Minibinder variants against a bacterial heme-binding protein

The site on this bacterial heme-binding protein posed a mixed chemical problem. Its helices and loops set aliphatic side chains among charged groups, serine hydroxyls and exposed backbone, so a binder had to cover greasy surface without stranding polar atoms away from water.

Target sequence: MQVKKKLLTLLAGAAVSLSTSVFAQTLTYGAPITLDAAKKIAAAAATEAKKQNLTVVISIVDSSGTLTYLEKIDGTQLASVDVAIGKARTANNFKRPTKVFEDGVAGGRYVLLSLPEGTLLIEGGSPIVVDNKIIGAIGVSGATSQQDGQIAEAGLASLKKTK

Starting binder, a helical design of 81 residues: SEEEEDLKELEELLKELKELVKEKFPENKEFAELIEKLKKFPKDKKVKAKIRMALRMKRSGYGKALIEEAINDLKGYVEQQ

Structure prediction before any mutation:
């Protein structure tokens, strides 16, 4: 009798933990971001880049990974075009900021270096989430990866300022 | 010790990065100077991670321009330290 009650208590505790973990893992893809929404996010990111006197490429892919918007600030190095797109696609396809991969490698998770070619493990890519669904992702390249990440987050912050 | 492991890891990474720079960017004096500066960061996990990422790009057959961007990202990080 007492063993069954303690087991039920442990199972209830485990179920709560599992439910929390499942919600974090069940973030789903939504409808693809519209061009108008992508432009607004990119404009906010570009404003931040200009405020810091940085040249970058800003890319936005929709939830299918399709390039929806691309902007190269004049003077940005050409390699940043493909890197920005790769960061956006990585963030979209793995449902997480690319900073998670960079931090994982820095923390010793070297198995991440075996992810498929084209996976960008460098900060600067972030999912665009609306109503707990990924509608696309932003990718930024051209400055340091930390600055790229700040610019991407400034773009995403515009979602909270929409009327 | 942890300090000896940090130095050994960095030394091994810098050996590989030096070979990459000599092969792909033999006339780039800034990258050669960067390798010497990197020796001062044995405990910086981001430095080591950025080196590993540049080396991964080379092993995966990425083009010279993309590898250069990864090394420039490392350089920019170090210069801000």
């Amino acid at each position: 009798m007492q063993v069954k009650k303690k087991l039920l208590t442990l199972l209830a505790g485990a179920a709560v933990s599992l439910s929390t973990s499942v919600f974090a893992q069940t973030l789903t893809y939504g409808a693809p971001i519209t061009l108008d929404a992508a432009k607004k996010i990119a404009a906010a990111a570009a404003t931040e880049a200009k405020k810091q006197n940085l040249t970058v490429v800003i890319s936005i892919v929709d939830s299918s990974g399709t390039l929806t918007y691309l902007e190269k600030i004049d003077g940005t190095q050409l390699a940043s075009v493909d890197v920005a797109i790769g960061k956006a696609r990585t963030a979209n396809n793995f449902k997480r900021p690319t900073k998670v991969f960079e931090d994982g490698v820095a923390g010793g998770r070297y198995v991440l270096l075996s992810l498929p070619e084209g996976t960008l493990l460098i900060e600067g890519g972030s999912p665009i989430v609306v109503d707990n669904k990924i509608i696309g992702a932003i990718g930024v390249s051209g400055a340091t990866s930390q600055q790229d990440g700040q610019i991407a987050e400034a773009g995403l912050a515009s979602l909270k300022k929409t009327k | 010790s942890e300090e000896e492991e940090d130095l050994k890891e960095l030394e091994e990474l810098l050996k590989e990065l030096k070979e990459l720079v000599k092969e792909k960017f033999p006339e780039n004096k800034e990258f050669a100077e960067l390798i010497e500066k990197l020796k001062k960061f044995p405990k910086d996990k981001k430095v080591k991670a950025k080196i590993r990422m540049a080396l991964r790009m080379k092993r995966s057959g990425y083009g010279k321009a993309l590898i250069e961007e990864a090394i420039n990202d490392l350089k920019g990080y170090v210069e801000q330290q």

All structures and binding effects here were model predictions, and experiments might show otherwise. Each variant was made from the best binder so far, called the parent, and compared with it.

1. According to the structural model, Glu69→Phe + Gln80→Glu decreased binding. In helix 4 of the parent, Glu69 had hydrogen-bonded to target Ser80 and Ser141 while lying against Gln77, Ala79 and Val83; binder Gln80 had only grazed the target. Phenylalanine cannot make those bonds, but the variant could not be placed reliably, and neither mutation could be blamed alone.

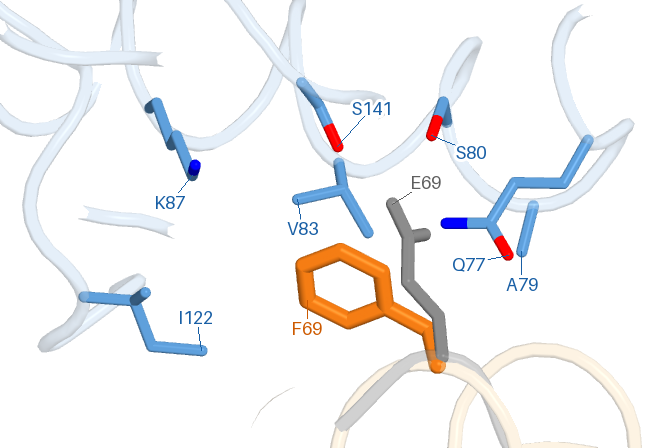
Glu69→Phe, with the old side chain gray, the new one orange, and target residues including Ser80, Val83 and Ser141 blue. Throughout, dashed lines are the polar contacts of just the one model drawn; some don't hold up in repeat predictions, and the text doesn't count them.

2. With Lys50→Arg included, the binder was predicted to underperform the parent by a wide margin. Lys50, in binder helix 3, had formed a salt bridge with target Glu102 and a hydrogen bond with Ser145. No dependable pose emerged, but since the charge was conserved, the longer, broader arginine probably fitted poorly. Lysine stayed.

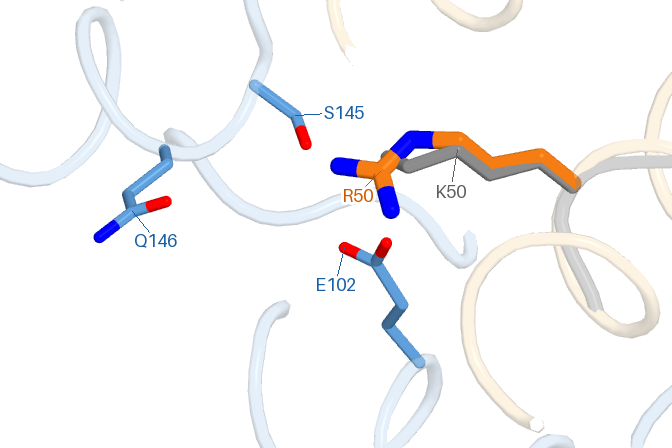
Lys50→Arg laid onto the parent's pose, beside target Glu102, Ser145 and Gln146.

3. Glu69→Trp against the parent, in predicted binding: a large advantage to the variant. In place of glutamate's hydrogen bonds, the indole lay against target Val83, Leu120 and Ile122, and binder Met53 and Asp73 also gained contact with that isoleucine. Covering this hydrophobic patch apparently outweighed the lost bonds, although the earlier phenylalanine variant cautioned against assuming that any ring would do. This became the parent.

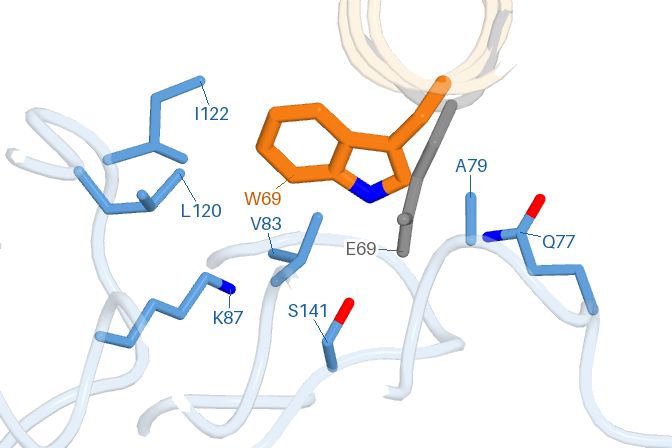
Glu69→Trp among target Val83, Lys87, Leu120 and Ile122.

4. With Lys45→Phe in place, the modelled binder engaged the target far worse than the parent did. Lys45, in binder helix 3, had rested on target Ala106. A rigid ring may have suited that spot less than a flexible, charged chain, but there was no trustworthy pose to check this against.

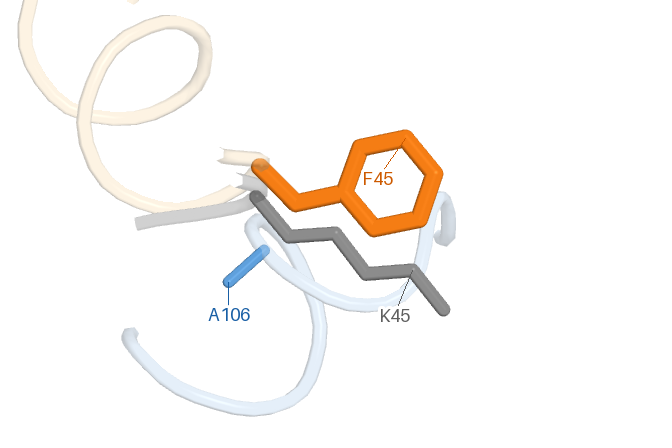
Lys45→Phe beside target Ala106.

5. The model indicated that Ala49→Tyr sharply decreased binding. The methyl group of Ala49, a turn further along binder helix 3, had sat against target Val105 and Ala106. The variant found no convincing placement, plausibly because the two helices approached too closely to admit a phenol ring.

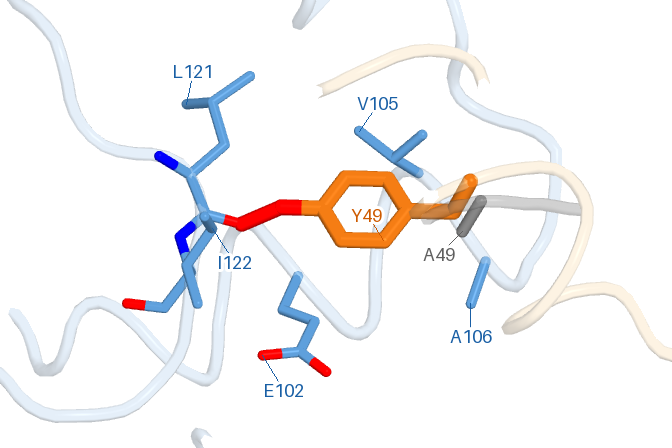
Ala49→Tyr near target Glu102, Val105 and Ala106.

6. Carrying Met53→Ile, the binder was expected to outbind the parent by a large margin. Both side chains reached from helix 3 to target Leu121 and Ile122. Elsewhere, binder Arg52 gained contact with target Val105, while binder Asp73 came near the like-charged target Glu102. The contacts did not fully explain so large a gain; perhaps the branched, less flexible isoleucine seated the helix more snugly. Ile53 was carried forward.

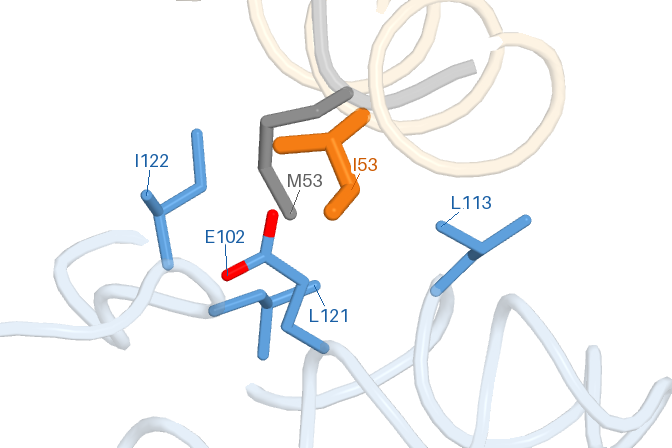
Met53→Ile with target Glu102, Leu113, Leu121 and Ile122.

7. Arg52→Leu + Tyr62→Trp against the parent, in computed binding: roughly a tie. Leucine kept arginine's contacts with target Val105, Tyr110 and Leu113, suggesting that this position mainly supplied nonpolar surface. In the binder's loop, Tyr62 had touched target Glu117 and hydrogen-bonded to the Gly118 backbone, whereas tryptophan lay on Gly118 and Leu120. The mutations could have been neutral or offsetting, and neither was kept from this variant.

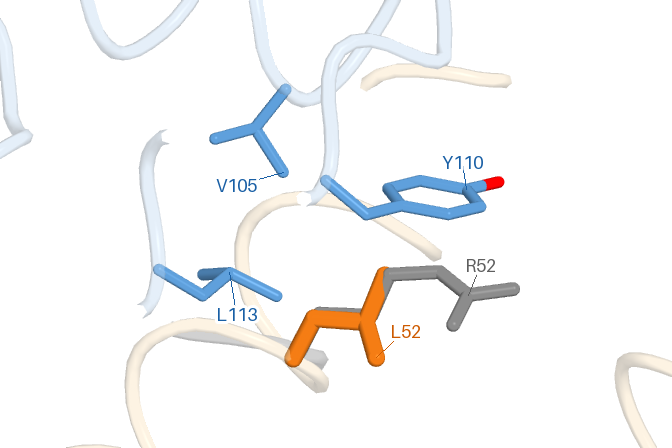
Arg52→Leu beside target Val105, Tyr110 and Leu113.

8. With Arg56→Lys + Asp73→Asn in place, predicted engagement was worse than the parent's. Binder Arg56 had hydrogen-bonded to the target backbone at Leu113, Leu115, Pro116 and Thr119; lysine held only the bonds to Leu113 and Leu115. Binder Asn73 removed the charge opposition with target Glu102 but lost aspartate's hydrogen bonds to Ser145. Either change could have been responsible.

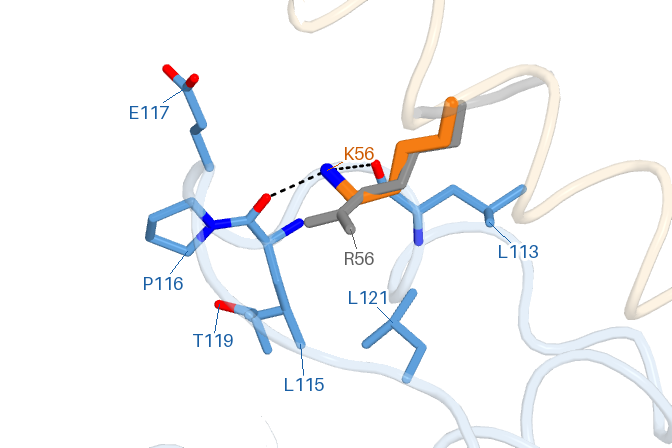
Arg56→Lys with target Leu113, Leu115, Pro116 and Thr119.

9. According to the model, Ile53→Trp greatly decreased binding. Isoleucine had nestled against target Leu121 and Ile122, and the variant gave no reliable complex. Since methionine had also been accommodated, the likely limit was room: enough for an aliphatic chain, too little for an indole.

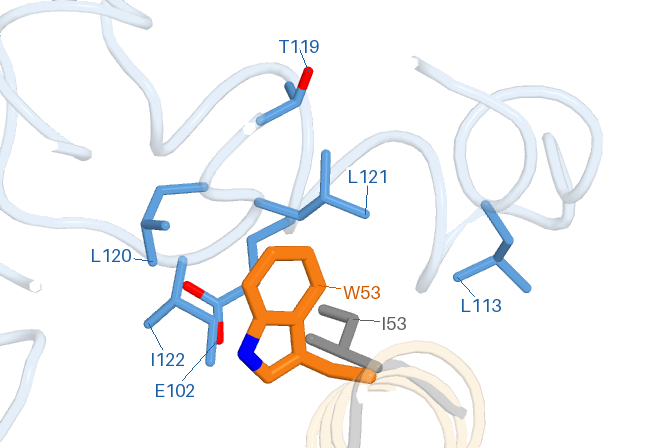
Ile53→Trp laid onto the parent's pose, near target Leu113, Leu121 and Ile122.

10. With Arg56→Gln included, the binder was predicted to track the parent closely. Glutamine still touched target Leu113 but gave up the Leu121 contact and all of arginine's backbone hydrogen bonds. That network evidently contributed less than its appearance suggested, perhaps because forming it meant stripping water from a charged group. The parent kept Arg56.

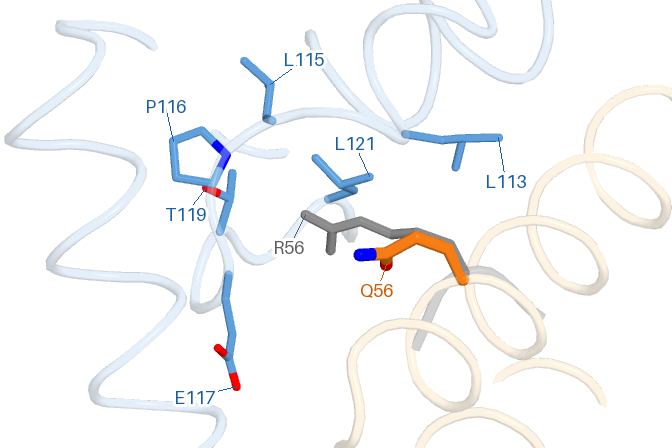
Arg56→Gln with target Leu113, Leu115, Thr119 and Leu121.

11. Lys45→Phe against the parent, now containing Ile53: the advantage in predicted binding went to the parent. This time the complex could be modelled, and phenylalanine touched target Ala106 just as lysine had. The contacts left the loss unexplained, though the ring found no new partner to repay the removal of a well-solvated charge.

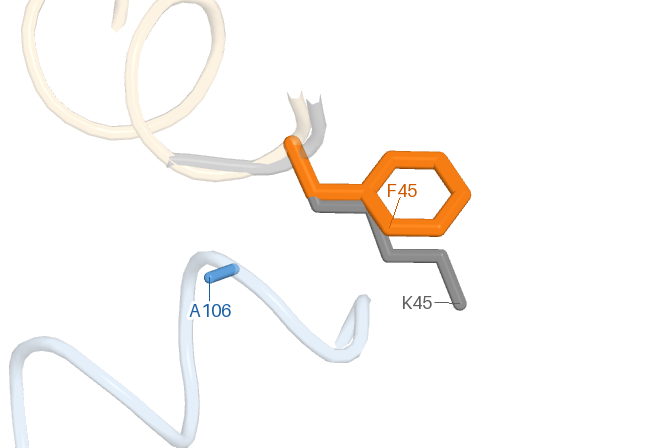
Lys45→Phe and target Ala106.

12. With Leu66→His + Trp69→Asn in place, the target was engaged far worse in the model. In the parent, Leu66 had brushed target Ala79, Asp82 and Val83, while Trp69 by now covered target Val83, Lys87, Leu120 and Ile122 and hydrogen-bonded to Ser141. The variant docked differently, its His66 bonding to the backbone of target Pro127 and Val129 and its Asn69 scarcely reaching target Leu159 and Lys160. Losing the indole seemed the likelier cause, but was not tested alone.

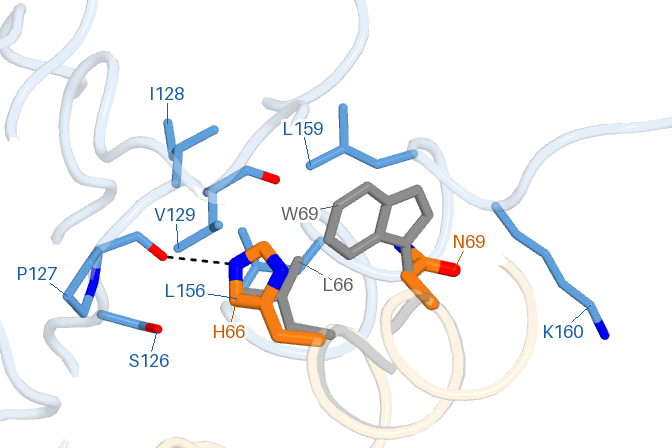
Leu66→His + Trp69→Asn, with the parent laid onto the variant's pose, near target Pro127, Val129, Leu159 and Lys160.

13. The structural model had Arg52→Ala decreasing binding. Alanine retained contact with target Leu113 but could not reach Val105 or Tyr110. This supported the reading that arginine's long chain served as packing material across those residues, and Arg52 stayed.

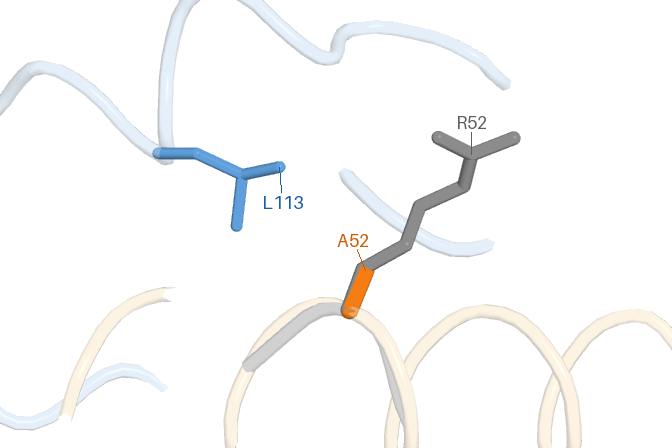
Arg52→Ala beside target Leu113, with the parent laid onto the variant's pose.

14. Given Ser60→Gln + Tyr62→Trp, the binder was expected to outbind the parent. Serine had only skimmed target Glu117, whereas glutamine hydrogen-bonded to the Leu115 backbone. Tryptophan surrendered tyrosine's backbone bond but spread over target Glu117, Gly118, Thr119 and Leu120. Together they apparently gripped this loop well enough to outweigh the loss of binder Asp73's hydrogen bonds to target Ser145. Both were carried forward.

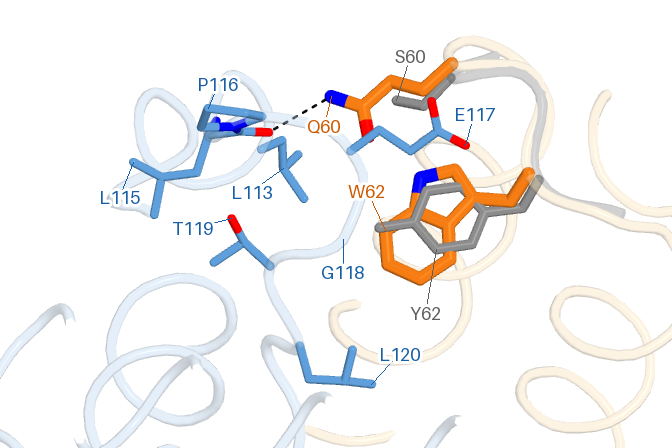
Ser60→Gln + Tyr62→Trp along the target loop from Leu115 to Leu120.

15. Gln60→Asn against the new parent, in modelled binding: advantage to the parent. Shorter by a methylene, asparagine touched target Glu117 and missed the Leu115 backbone. With the amide unchanged, reach was the probable difference.

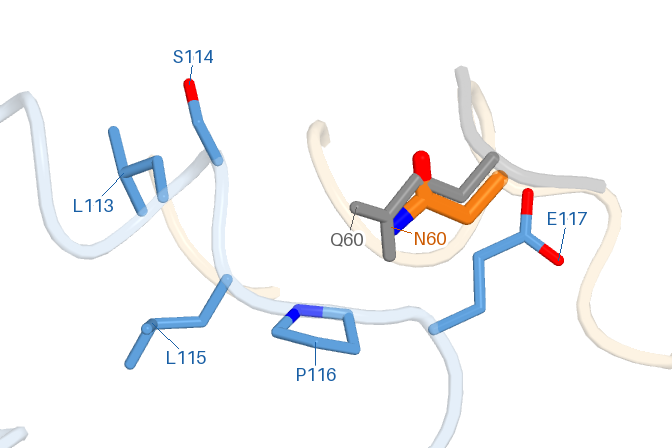
Gln60→Asn near target Leu115, Pro116 and Glu117.

16. With Arg52→Met + Asp73→His in place, computed engagement fell far below the parent's. Methionine kept target Tyr110 and Leu113 but lost Val105, while histidine lay against target Ile122, Thr144 and Ser145. The effects spread: binder Lys50 lost its bond to target Ser145, and binder Trp69 gained target Ala79 but let go of Lys87 and Ser141. Disturbing these neighbours may have caused the loss, though it could not be assigned to either mutation.

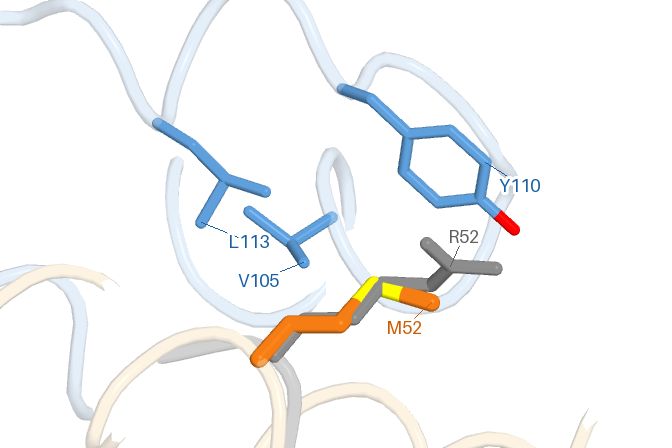
Arg52→Met with target Val105, Tyr110 and Leu113.

17. According to the model, Ala49→Ile severely decreased binding. Where alanine had fitted against target Val105 and Ala106, isoleucine yielded no credible pose. As an aliphatic and an aromatic replacement had fared alike, size was probably the obstacle.

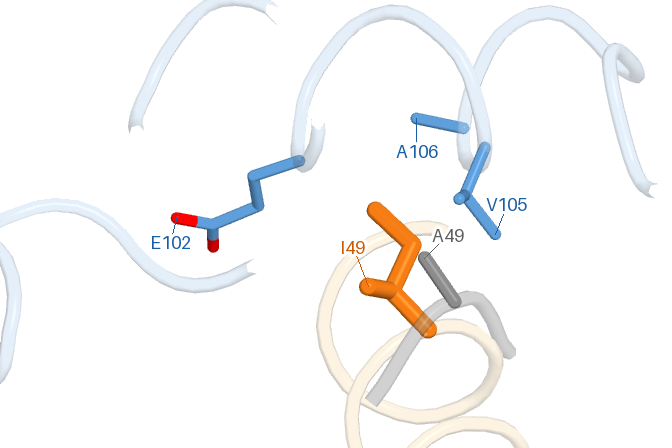
Ala49→Ile beside target Glu102, Val105 and Ala106.

The best design overall carried Met53→Ile + Ser60→Gln + Tyr62→Trp + Glu69→Trp. Its interface was modelled with confidence, and it was predicted to bind far better than the start.

Final sequence: SEEEEDLKELEELLKELKELVKEKFPENKEFAELIEKLKKFPKDKKVKAKIRIALRMKRQGWGKALIEWAINDLKGYVEQQ

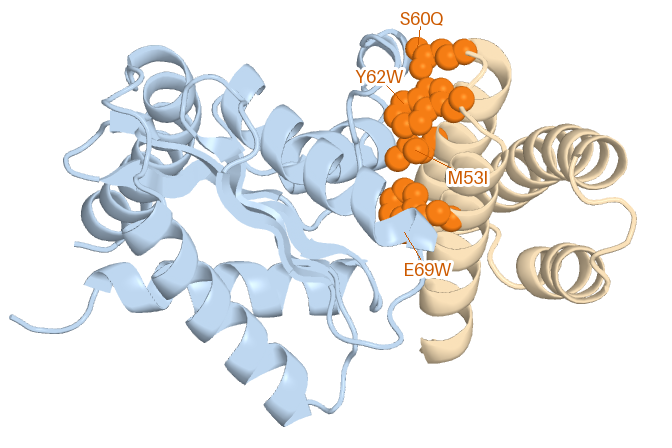
The final complex, with the target pale blue, the binder pale orange, and side chains that differ from the start as orange spheres.

The predictions favored a binder whose hydrophobic side chains were matched to the available space: tryptophan at 69 over target Val83, Leu120 and Ile122, isoleucine at 53 against target Leu121 and Ile122, and a small alanine at 49. Around these, they favored lysine at binder position 50 to pair with target Glu102, and a chain at 52 able to span target Val105, Tyr110 and Leu113. The target loop was best met by glutamine at binder position 60, long enough to reach its backbone, together with tryptophan at 62, while binder position 56 tolerated glutamine as well as arginine. The predictions argued against added bulk at binder position 49, an indole at 53, phenylalanine at 45, and even the conservative substitutions of arginine at 50 and asparagine at 60.